Biochemist: This site on a polymerase beta nucleotidyltransferase domain-containing protein sets acidic side chains beside aromatic and aliphatic ones. A binder has to cover the oily surface without leaving buried charges unpaired. Ours is a nanobody, and numbering runs sequentially along each chain.

Target: MISEKDKEIIIKYSKKYNVSSVILFGSSTRNDRESNDIDIGVKGIEPGLFFDFYAELYKNLSKPVDLIDLSKKSLFSKLVEKRGIRIYGCSCYR

Starting nanobody: QVQLQESGGGLVQAGGSLRLSCAVSGSTFSSYRYGWYRQAPGKQREFVASINIFGLTAYRDSVKGRFTISRDNAKNTVYLQMNSLKPEDTAVYYCNAKKFGEYYTGDRPNYWGQGTQVTVSS

Co-folded model of the target and the binder:
Amino acid sequence: MISEKDKEIIIKYSKKYNVSSVILFGSSTRNDRESNDIDIGVKGIEPGLFFDFYAELYKNLSKPVDLIDLSKKSLFSKLVEKRGIRIYGCSCYR
Amino acid sequence: QVQLQESGGGLVQAGGSLRLSCAVSGSTFSSYRYGWYRQAPGKQREFVASINIFGLTAYRDSVKGRFTISRDNAKNTVYLQMNSLKPEDTAVYYCNAKKFGEYYTGDRPNYWGQGTQVTVSS
Repeated sequence: MISEKDKEIIIKYSKKYNVSSVILFGSSTRNDRESNDIDIGVKGIEPGLFFDFYAELYKNLSKPVDLIDLSKKSLFSKLVEKRGIRIYGCSCYR
Repeated sequence: QVQLQESGGGLVQAGGSLRLSCAVSGSTFSSYRYGWYRQAPGKQREFVASINIFGLTAYRDSVKGRFTISRDNAKNTVYLQMNSLKPEDTAVYYCNAKKFGEYYTGDRPNYWGQGTQVTVSS
């Protein structure tokens, strides 16, 4: 699970980049062990801003970040949304 | 499968410099994020630096300005330049490789080297 400081940073940049939601997935969702990195899915980000958002997170979080754009509907994105932990935004639209 | 071999560790006086190398074999070098982690006796392993497939870098706050991570695609090697070393930097340093991509189950392919000892004397 991620620290409160890292969560606050993710929320800060999610607001700055006006994203719809952010979801943690992979090993960073486990409560029983510490993760070596942070896996994040993002929905509703302007495509031209994705890399800038990625760079801000990579530079400012305490661990290496992998950022995946979930806007394409796929089995992977459905699993992340079903099994992941939403830390920003809502699932207001389907 | 990916193999990682660290080198360049040793004993150095406080204020000195070392350059660690991580030679990567057995896979496409450019498809991985690389990182350096360290572990002192009795402590948990901690993040030091990383460089991803896009060239973005990240550093632990306590090493920012002193350490620089880089990658050389021609030599399939990751480097950690460590300057202004402090006794607190004493640890075994591990190279890590993690493949970028989407995974539906389990962790992504994730590889560790055997480590190289760095000892900083005061």

Structural biologist: Every structure and binding outcome here is computed, and none is measured. Each variant is compared with the baseline, the best design so far, and its changes carry forward only if it improves on that design.

Biochemist: What does p.Ser50Arg + p.Asp107Glu do?

Structural biologist: Binder Ser50, in CDR2, hydrogen-bonds to target Tyr58 and rests against Pro64; binder Asp107, in CDR3, grazes target Ser27. The variant is predicted to bind much more weakly. Arginine reaches the backbone of target Tyr58 and Leu61, and the glutamate finds no steady partner. Binder Arg33 loses target Tyr58, and binder Tyr37 loses target Asn36, suggesting that the long arginine displaces neighbouring contacts.

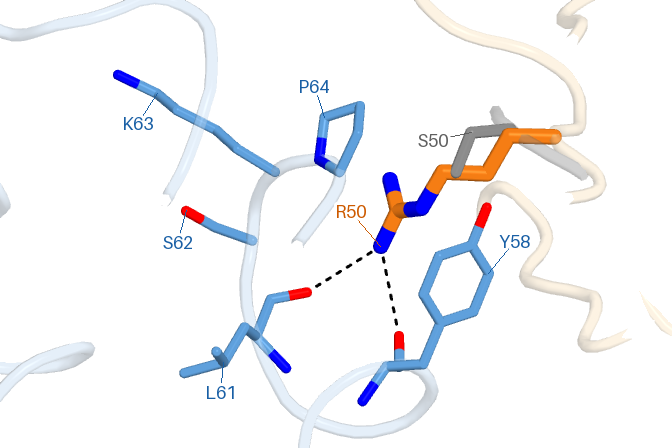
The p.Ser50Arg change near target Tyr58, Leu61 and Pro64, with the old side chain gray, the new one orange and target residues blue. Each close-up shows one of several predicted models, with close polar atoms joined by dashes; some don't hold up in repeat predictions, and the text doesn't count them.

Biochemist: And p.Ser50Tyr + p.Glu102Trp + p.Asp107Gln?

Structural biologist: Besides those two positions, this alters CDR3's Glu102, which lies against target Phe76. Much weaker binding is predicted. No reliable pose emerges, so crowding by the large rings is only a guess.

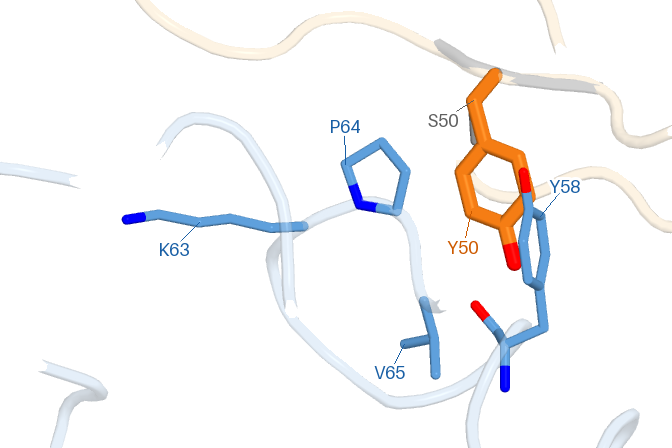
The p.Ser50Tyr change overlaid on the baseline pose, near target Tyr58 and Pro64.

Biochemist: What about p.Phe54Val + p.Tyr103Leu + p.Tyr104Arg?

Structural biologist: Binder Phe54 meets target Phe51 and Tyr54; binder Tyr104 leans on target Phe76, which binder Tyr103 only brushes. This variant is predicted to bind more weakly. Valine and arginine hold no steady contact, and leucine stays marginal. New polar contacts elsewhere apparently cannot replace the aromatic packing.

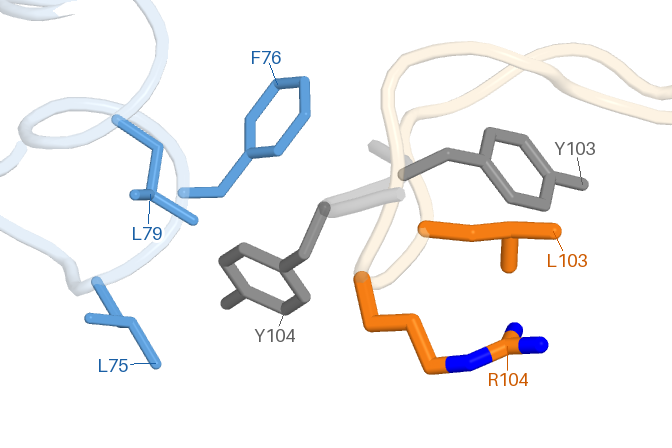
The p.Tyr103Leu + p.Tyr104Arg changes beside target Leu75, Phe76 and Leu79.

Biochemist: How does p.Asn52Tyr + p.Glu102Leu + p.Tyr104Met fare?

Structural biologist: Binder Asn52 sits against target Tyr58, and the other two against target Phe76. The prediction is much weaker binding. Without a dependable pose, the contacts cannot say why.

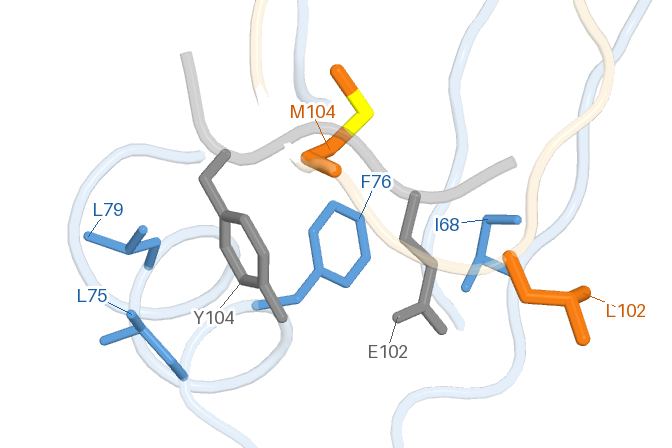
The p.Glu102Leu + p.Tyr104Met changes overlaid on the baseline pose, near target Ile68 and Phe76.

Biochemist: And p.Gly101Tyr + p.Tyr103Gly + p.Gly106Pro?

Structural biologist: In CDR3, Gly101 skims target Ile68, Tyr103 skims target Phe76, and Gly106 has no steady partner. Predicted binding is about the same. The new tyrosine settles on target Ile68, while binder Glu102 leaves target Phe76, so gain and loss may cancel. The starting design remains the baseline.

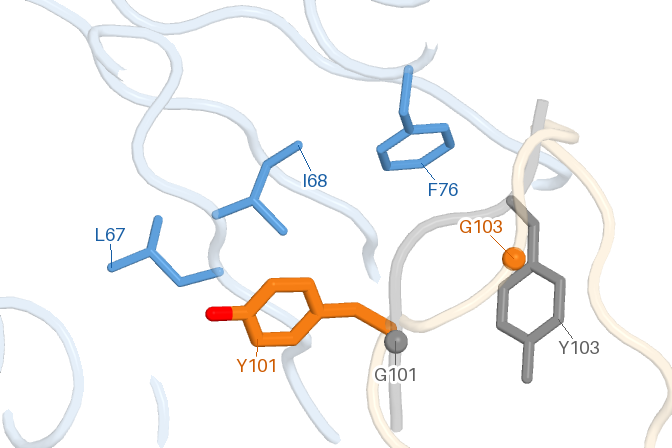
The p.Gly101Tyr + p.Tyr103Gly changes beside target Leu67, Ile68 and Phe76.

Biochemist: What happens with p.Ser50Leu + p.Leu56Tyr + p.Phe100Met?

Structural biologist: The serine bonds to target Tyr58, binder Leu56 covers target Phe51, Tyr54, Ala55 and Tyr58, and binder Phe100 meets target Ile68. The combination is predicted to bind much more weakly. Its placement is uncertain, though leucine's inability to supply the serine's hydrogen bond may contribute.

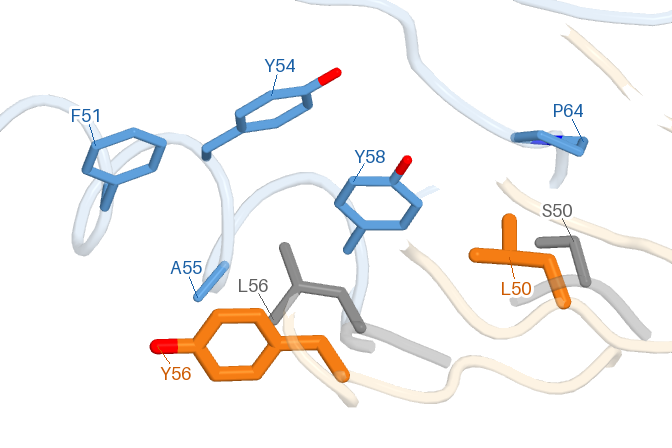
The p.Ser50Leu + p.Leu56Tyr changes with target Phe51, Tyr54, Tyr58 and Pro64.

Biochemist: And p.Phe100Leu + p.Asp107Trp?

Structural biologist: The phenylalanine rests on target Ile68, and the aspartate grazes target Ser27. Weaker binding is expected. Leucine reaches target Phe25, Asp66, Ile68 and Phe76, while tryptophan merely brushes target Gly26. Binder Leu56 loses target Phe51 and binder Tyr104 loses target Phe76, so local gains may cost packing elsewhere.

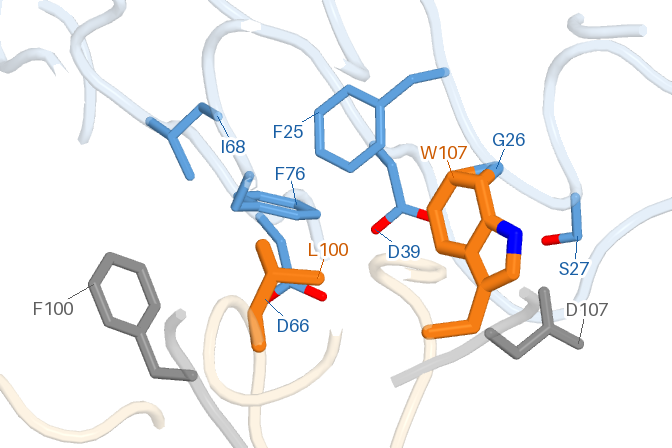
The p.Phe100Leu + p.Asp107Trp changes near target Gly26, Asp66 and Ile68, with the old binder overlaid on the new pose.

Biochemist: What about p.Thr28Asp + p.Lys99Leu + p.Phe100Tyr?

Structural biologist: Of these binder residues, only Phe100 has a steady contact, with target Ile68. The variant is predicted to bind more tightly, and all three changes enter the baseline. Tyrosine keeps that contact, adds target Tyr54 and hydrogen-bonds to the backbone of target Leu67. Binder Lys98 also gains a salt bridge to target Asp39. The other two new residues stay unengaged, making the added hydroxyl a plausible explanation, though it is not tested alone.

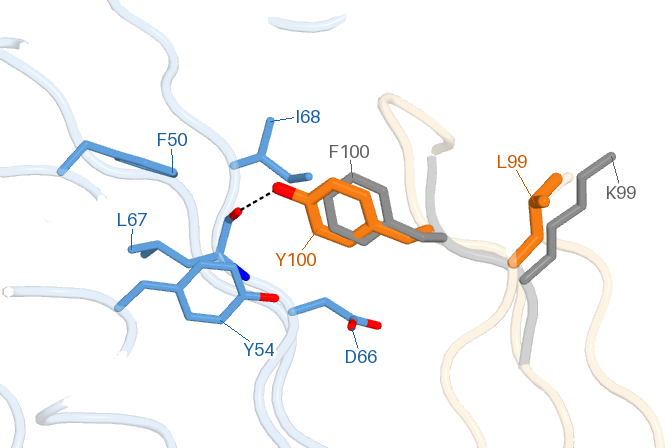
The p.Lys99Leu + p.Phe100Tyr changes with target Tyr54, Leu67 and Ile68.

Biochemist: And p.Ala58Asp + p.Gly101Glu + p.Glu102Gln?

Structural biologist: Binder Ala58 touches target Tyr58, the glycine skims target Ile68, and the glutamate meets target Phe76. Predicted binding is much weaker. Aspartate stays against target Tyr58, the new glutamate lacks a steady partner, and glutamine shifts to target Ile68. Adding carboxylates near an aromatic and acidic surface may be costly.

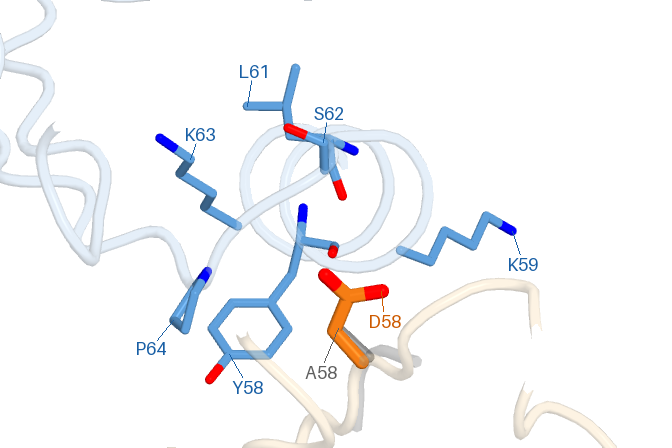
The p.Ala58Asp change beside target Tyr58, Lys59 and Pro64.

Biochemist: What comes of p.Asn52Pro + p.Tyr103Phe + p.Tyr104Trp?

Structural biologist: The asparagine meets target Tyr58. Binder Tyr103 brushes target Phe25 and Phe76, while binder Tyr104 now covers target Phe25, Leu79 and Val80. This variant is predicted to bind much more weakly. Proline might distort CDR2, but there is no trustworthy pose to check.

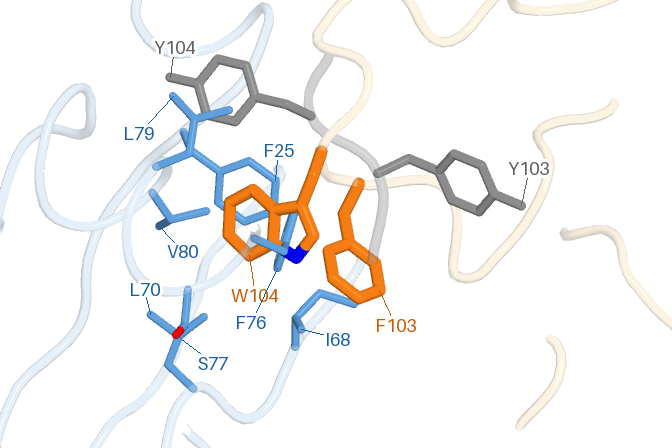
The p.Tyr103Phe + p.Tyr104Trp changes overlaid on the baseline pose, near target Phe25, Phe76 and Leu79.

Biochemist: And p.Tyr100Phe + p.Gly101Tyr + p.Thr105Val?

Structural biologist: Binder Tyr100 bonds to target Leu67's backbone, and the glycine skims target Ile68. Binder Thr105 touches target Gly26 and bonds to target Ser27's backbone. Binding is predicted to weaken. The new tyrosine covers target Asp66, Ile68 and Phe76, and valine finds target Leu79, but phenylalanine holds no steady contact. That fits a hydroxyl anchoring binder position 100.

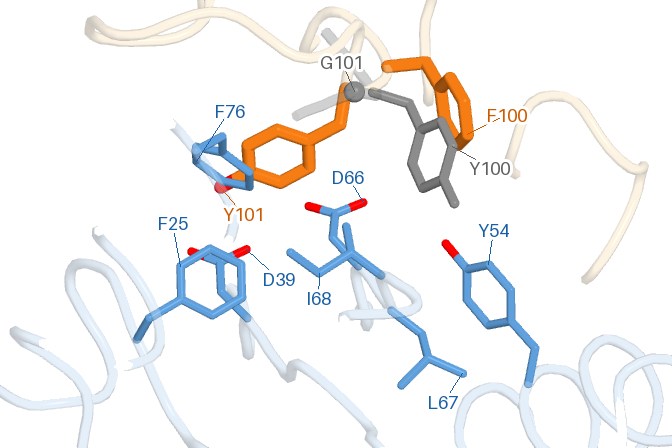
The p.Tyr100Phe + p.Gly101Tyr changes with target Asp66, Leu67, Ile68 and Phe76.

Biochemist: How about p.Ser50Pro + p.Asn52Ser?

Structural biologist: Both original residues lie against target Tyr58, the serine also hydrogen-bonding to it. The pair is predicted to bind much more weakly. Both replacements still touch that tyrosine, and binder Ser52 bonds to it through its backbone. However, the original hydrogen bond disappears and binder Arg33 loses target Tyr58 and Pro64, suggesting a disturbed fit.

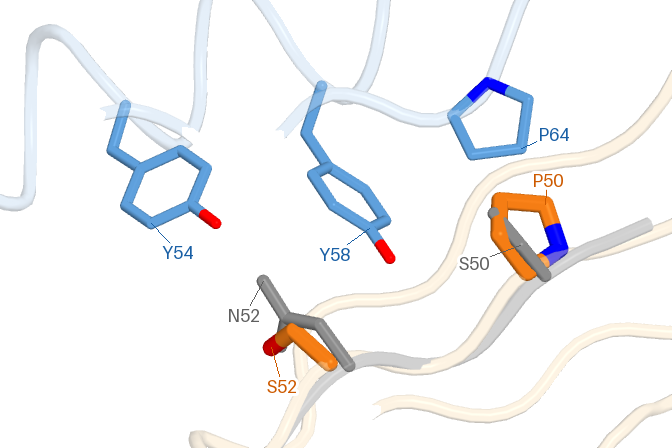
The p.Ser50Pro + p.Asn52Ser changes beside target Tyr54, Tyr58 and Pro64.

Biochemist: And p.Arg33Phe + p.Leu56Trp + p.Glu102Trp?

Structural biologist: Binder Arg33, in CDR1, forms salt bridges with target Asp37 and Asp66. The leucine covers target Tyr54, Ala55 and Tyr58, and the glutamate meets target Phe76. Much weaker binding is predicted, with no reliable placement. Removing the partner of two carboxylates is one likely cause.

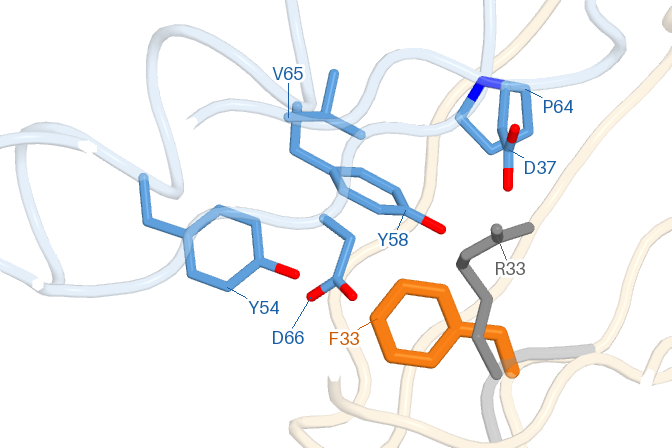
The p.Arg33Phe change with target Asp37, Tyr58 and Asp66.

Biochemist: What does p.Arg33Phe + p.Tyr100Phe give?

Structural biologist: These residues supply those salt bridges and the bond to target Leu67. The variant is predicted to bind much more weakly, again without a settled pose. Phenylalanine can make neither polar interaction, which probably matters, although the two losses cannot be separated.

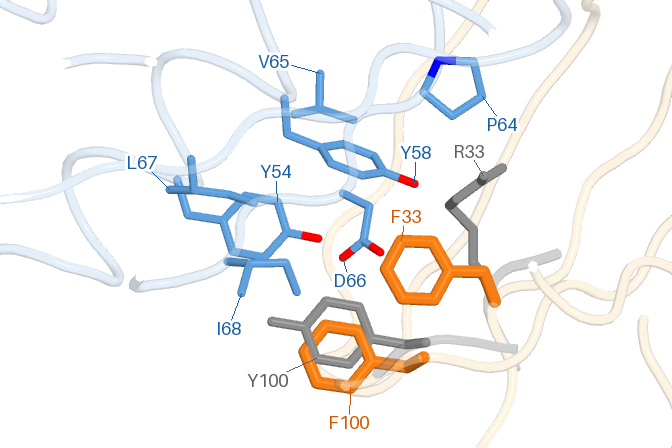
The p.Arg33Phe + p.Tyr100Phe changes with target Tyr58, Asp66 and Leu67.

Biochemist: And p.Ile51Val + p.Leu56Tyr + p.Thr57Val?

Structural biologist: Binder Leu56 lies on the target's helical Tyr54, Ala55 and Tyr58; the other two just graze target Tyr58. Predicted binding is essentially unchanged, so the baseline stays. Tyrosine keeps the packing and bonds to target Phe51's backbone, while both valines remain peripheral. The new bond may only repay the cost of stripping water from the hydroxyl.

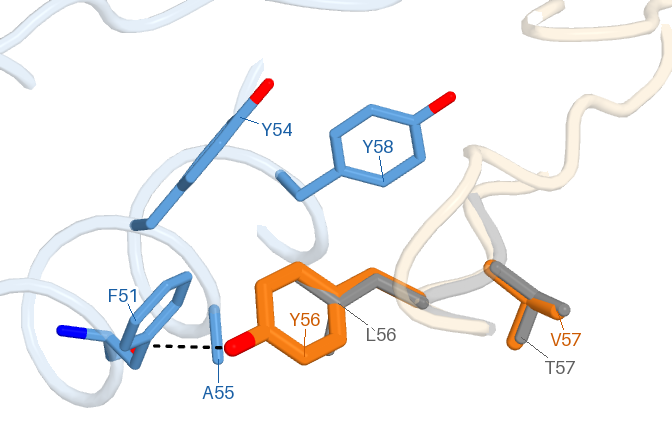
The p.Leu56Tyr + p.Thr57Val changes beside target Phe51, Tyr54, Ala55 and Tyr58.

Biochemist: What about p.Phe54Pro + p.Glu102Asp?

Structural biologist: The phenylalanine meets target Phe51 and Tyr54, and the glutamate target Phe76. Binding is expected to be much weaker. Proline scarcely reaches target Phe51, aspartate has no steady partner, and binder Tyr100 loses target Ile68. Both replacements may be too short, and proline may also strain the loop.

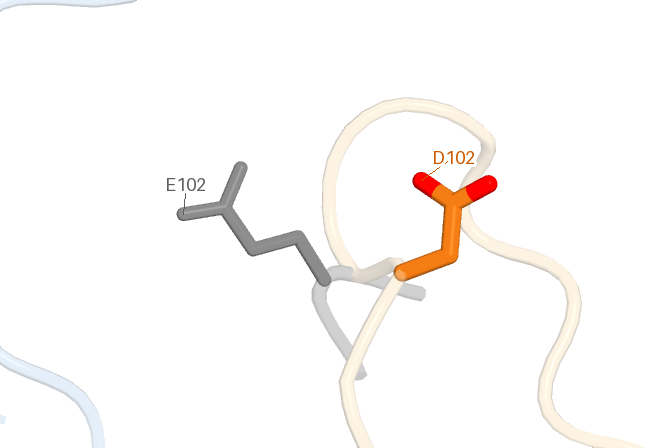
The p.Glu102Asp change, with the old binder overlaid on the new pose and no target residue close enough to draw.

Biochemist: And p.Leu56Phe + p.Thr105Val?

Structural biologist: The leucine covers target Tyr54, Ala55 and Tyr58, while the threonine sits at target Gly26 and Ser27. This variant is predicted to bind more tightly and becomes the baseline. Phenylalanine keeps the helix contacts and adds target Phe51. Valine nestles against target Phe76, Leu79 and Val80, its backbone bonding to that of target Gly26. Fuller coverage of both hydrophobic patches probably helps. Neither change is isolated, and this valine also appeared in a variant predicted to bind more weakly.

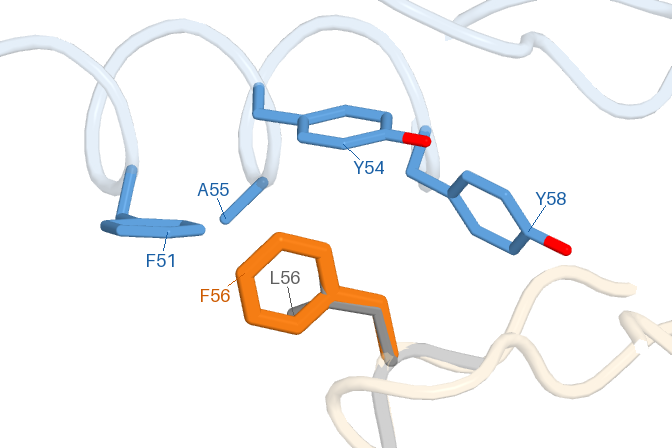
The p.Leu56Phe change beside target Phe51, Tyr54, Ala55 and Tyr58.

Biochemist: How does p.Ser50Asp + p.Gly101Ala fare?

Structural biologist: The serine bonds to target Tyr58 and touches target Pro64; the glycine skims target Ile68. The prediction is much weaker binding. Aspartate keeps the hydrogen bond, and alanine engages target Phe25, Asp66 and Ile68. Yet binder Arg33 loses target Tyr58 and binder Tyr37 loses target Asn36. Binder position 50 seems to need serine's small, neutral shape as well as its bond.

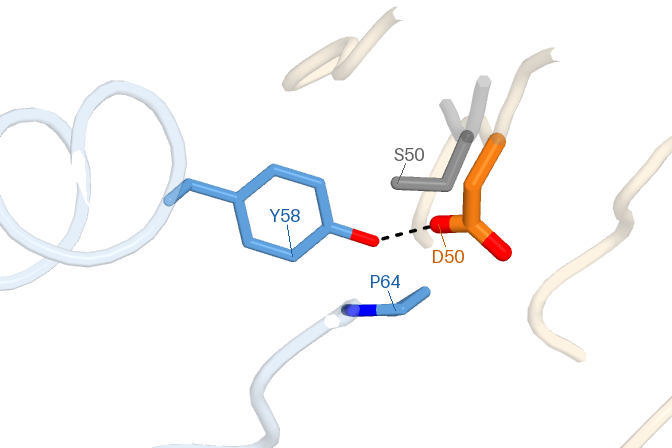
The p.Ser50Asp change beside target Tyr58 and Pro64.

Biochemist: And p.Glu102Ala + p.Asp107Glu?

Structural biologist: Binder Glu102 now lies on target Ile68 and Phe76. Binder Asp107 bonds to target Ser27's backbone and pairs with the target's own Arg33. The variant is predicted to bind more weakly. Alanine only brushes target Phe76, and the new glutamate keeps the salt bridge but loses target Ser27. Binder Lys98 also loses its bridge to target Asp66. Side-chain length plausibly matters at both positions.

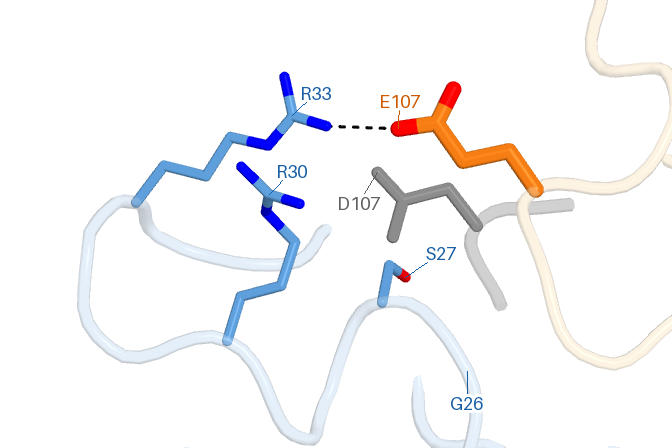
The p.Asp107Glu change with target Gly26, Ser27, Arg30 and Arg33.

Biochemist: Which design is best overall?

Structural biologist: The one carrying p.Thr28Asp + p.Leu56Phe + p.Lys99Leu + p.Phe100Tyr + p.Thr105Val. It is predicted to bind much more tightly than the start, with a confidently modelled interface.

Final nanobody: QVQLQESGGGLVQAGGSLRLSCAVSGSDFSSYRYGWYRQAPGKQREFVASINIFGFTAYRDSVKGRFTISRDNAKNTVYLQMNSLKPEDTAVYYCNAKLYGEYYVGDRPNYWGQGTQVTVSS

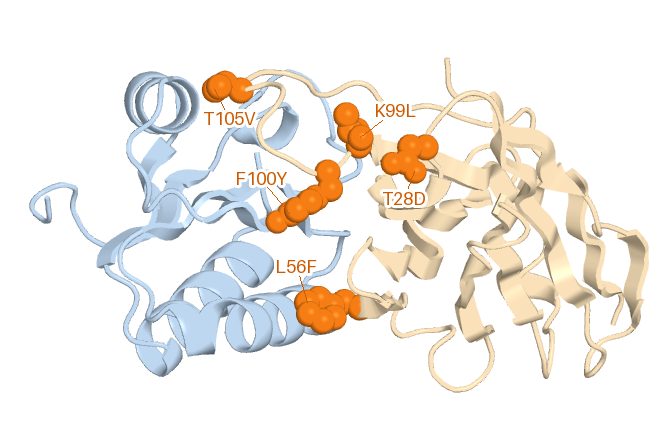
The whole final complex, with the target pale blue, the binder pale orange and side chains that differ from the start as orange spheres.

Biochemist: So what does this target want from a binder?

Structural biologist: The predictions favor positive charge facing target Asp37, Asp39 and Asp66, supplied by binder Arg33, Lys98 and Arg108. They also favor hydrophobic cover: binder Phe54 and Phe56 on the helix around target Phe51 and Tyr54, and binder Val105 against target Phe76, Leu79 and Val80. The preferred polar contacts are closely fitted, with binder Ser50 at target Tyr58, binder Tyr100 at target Leu67's backbone, and binder Asp107 at target Ser27 and Arg33.

On the binder, they argue against replacing Ser50 or Asn52, removing Arg33's charge, shrinking Phe54, dropping Tyr100's hydroxyl or exchanging Glu102. Since every variant combines changes, these preferences are inferences, and a new contact is worth judging alongside whatever it displaces.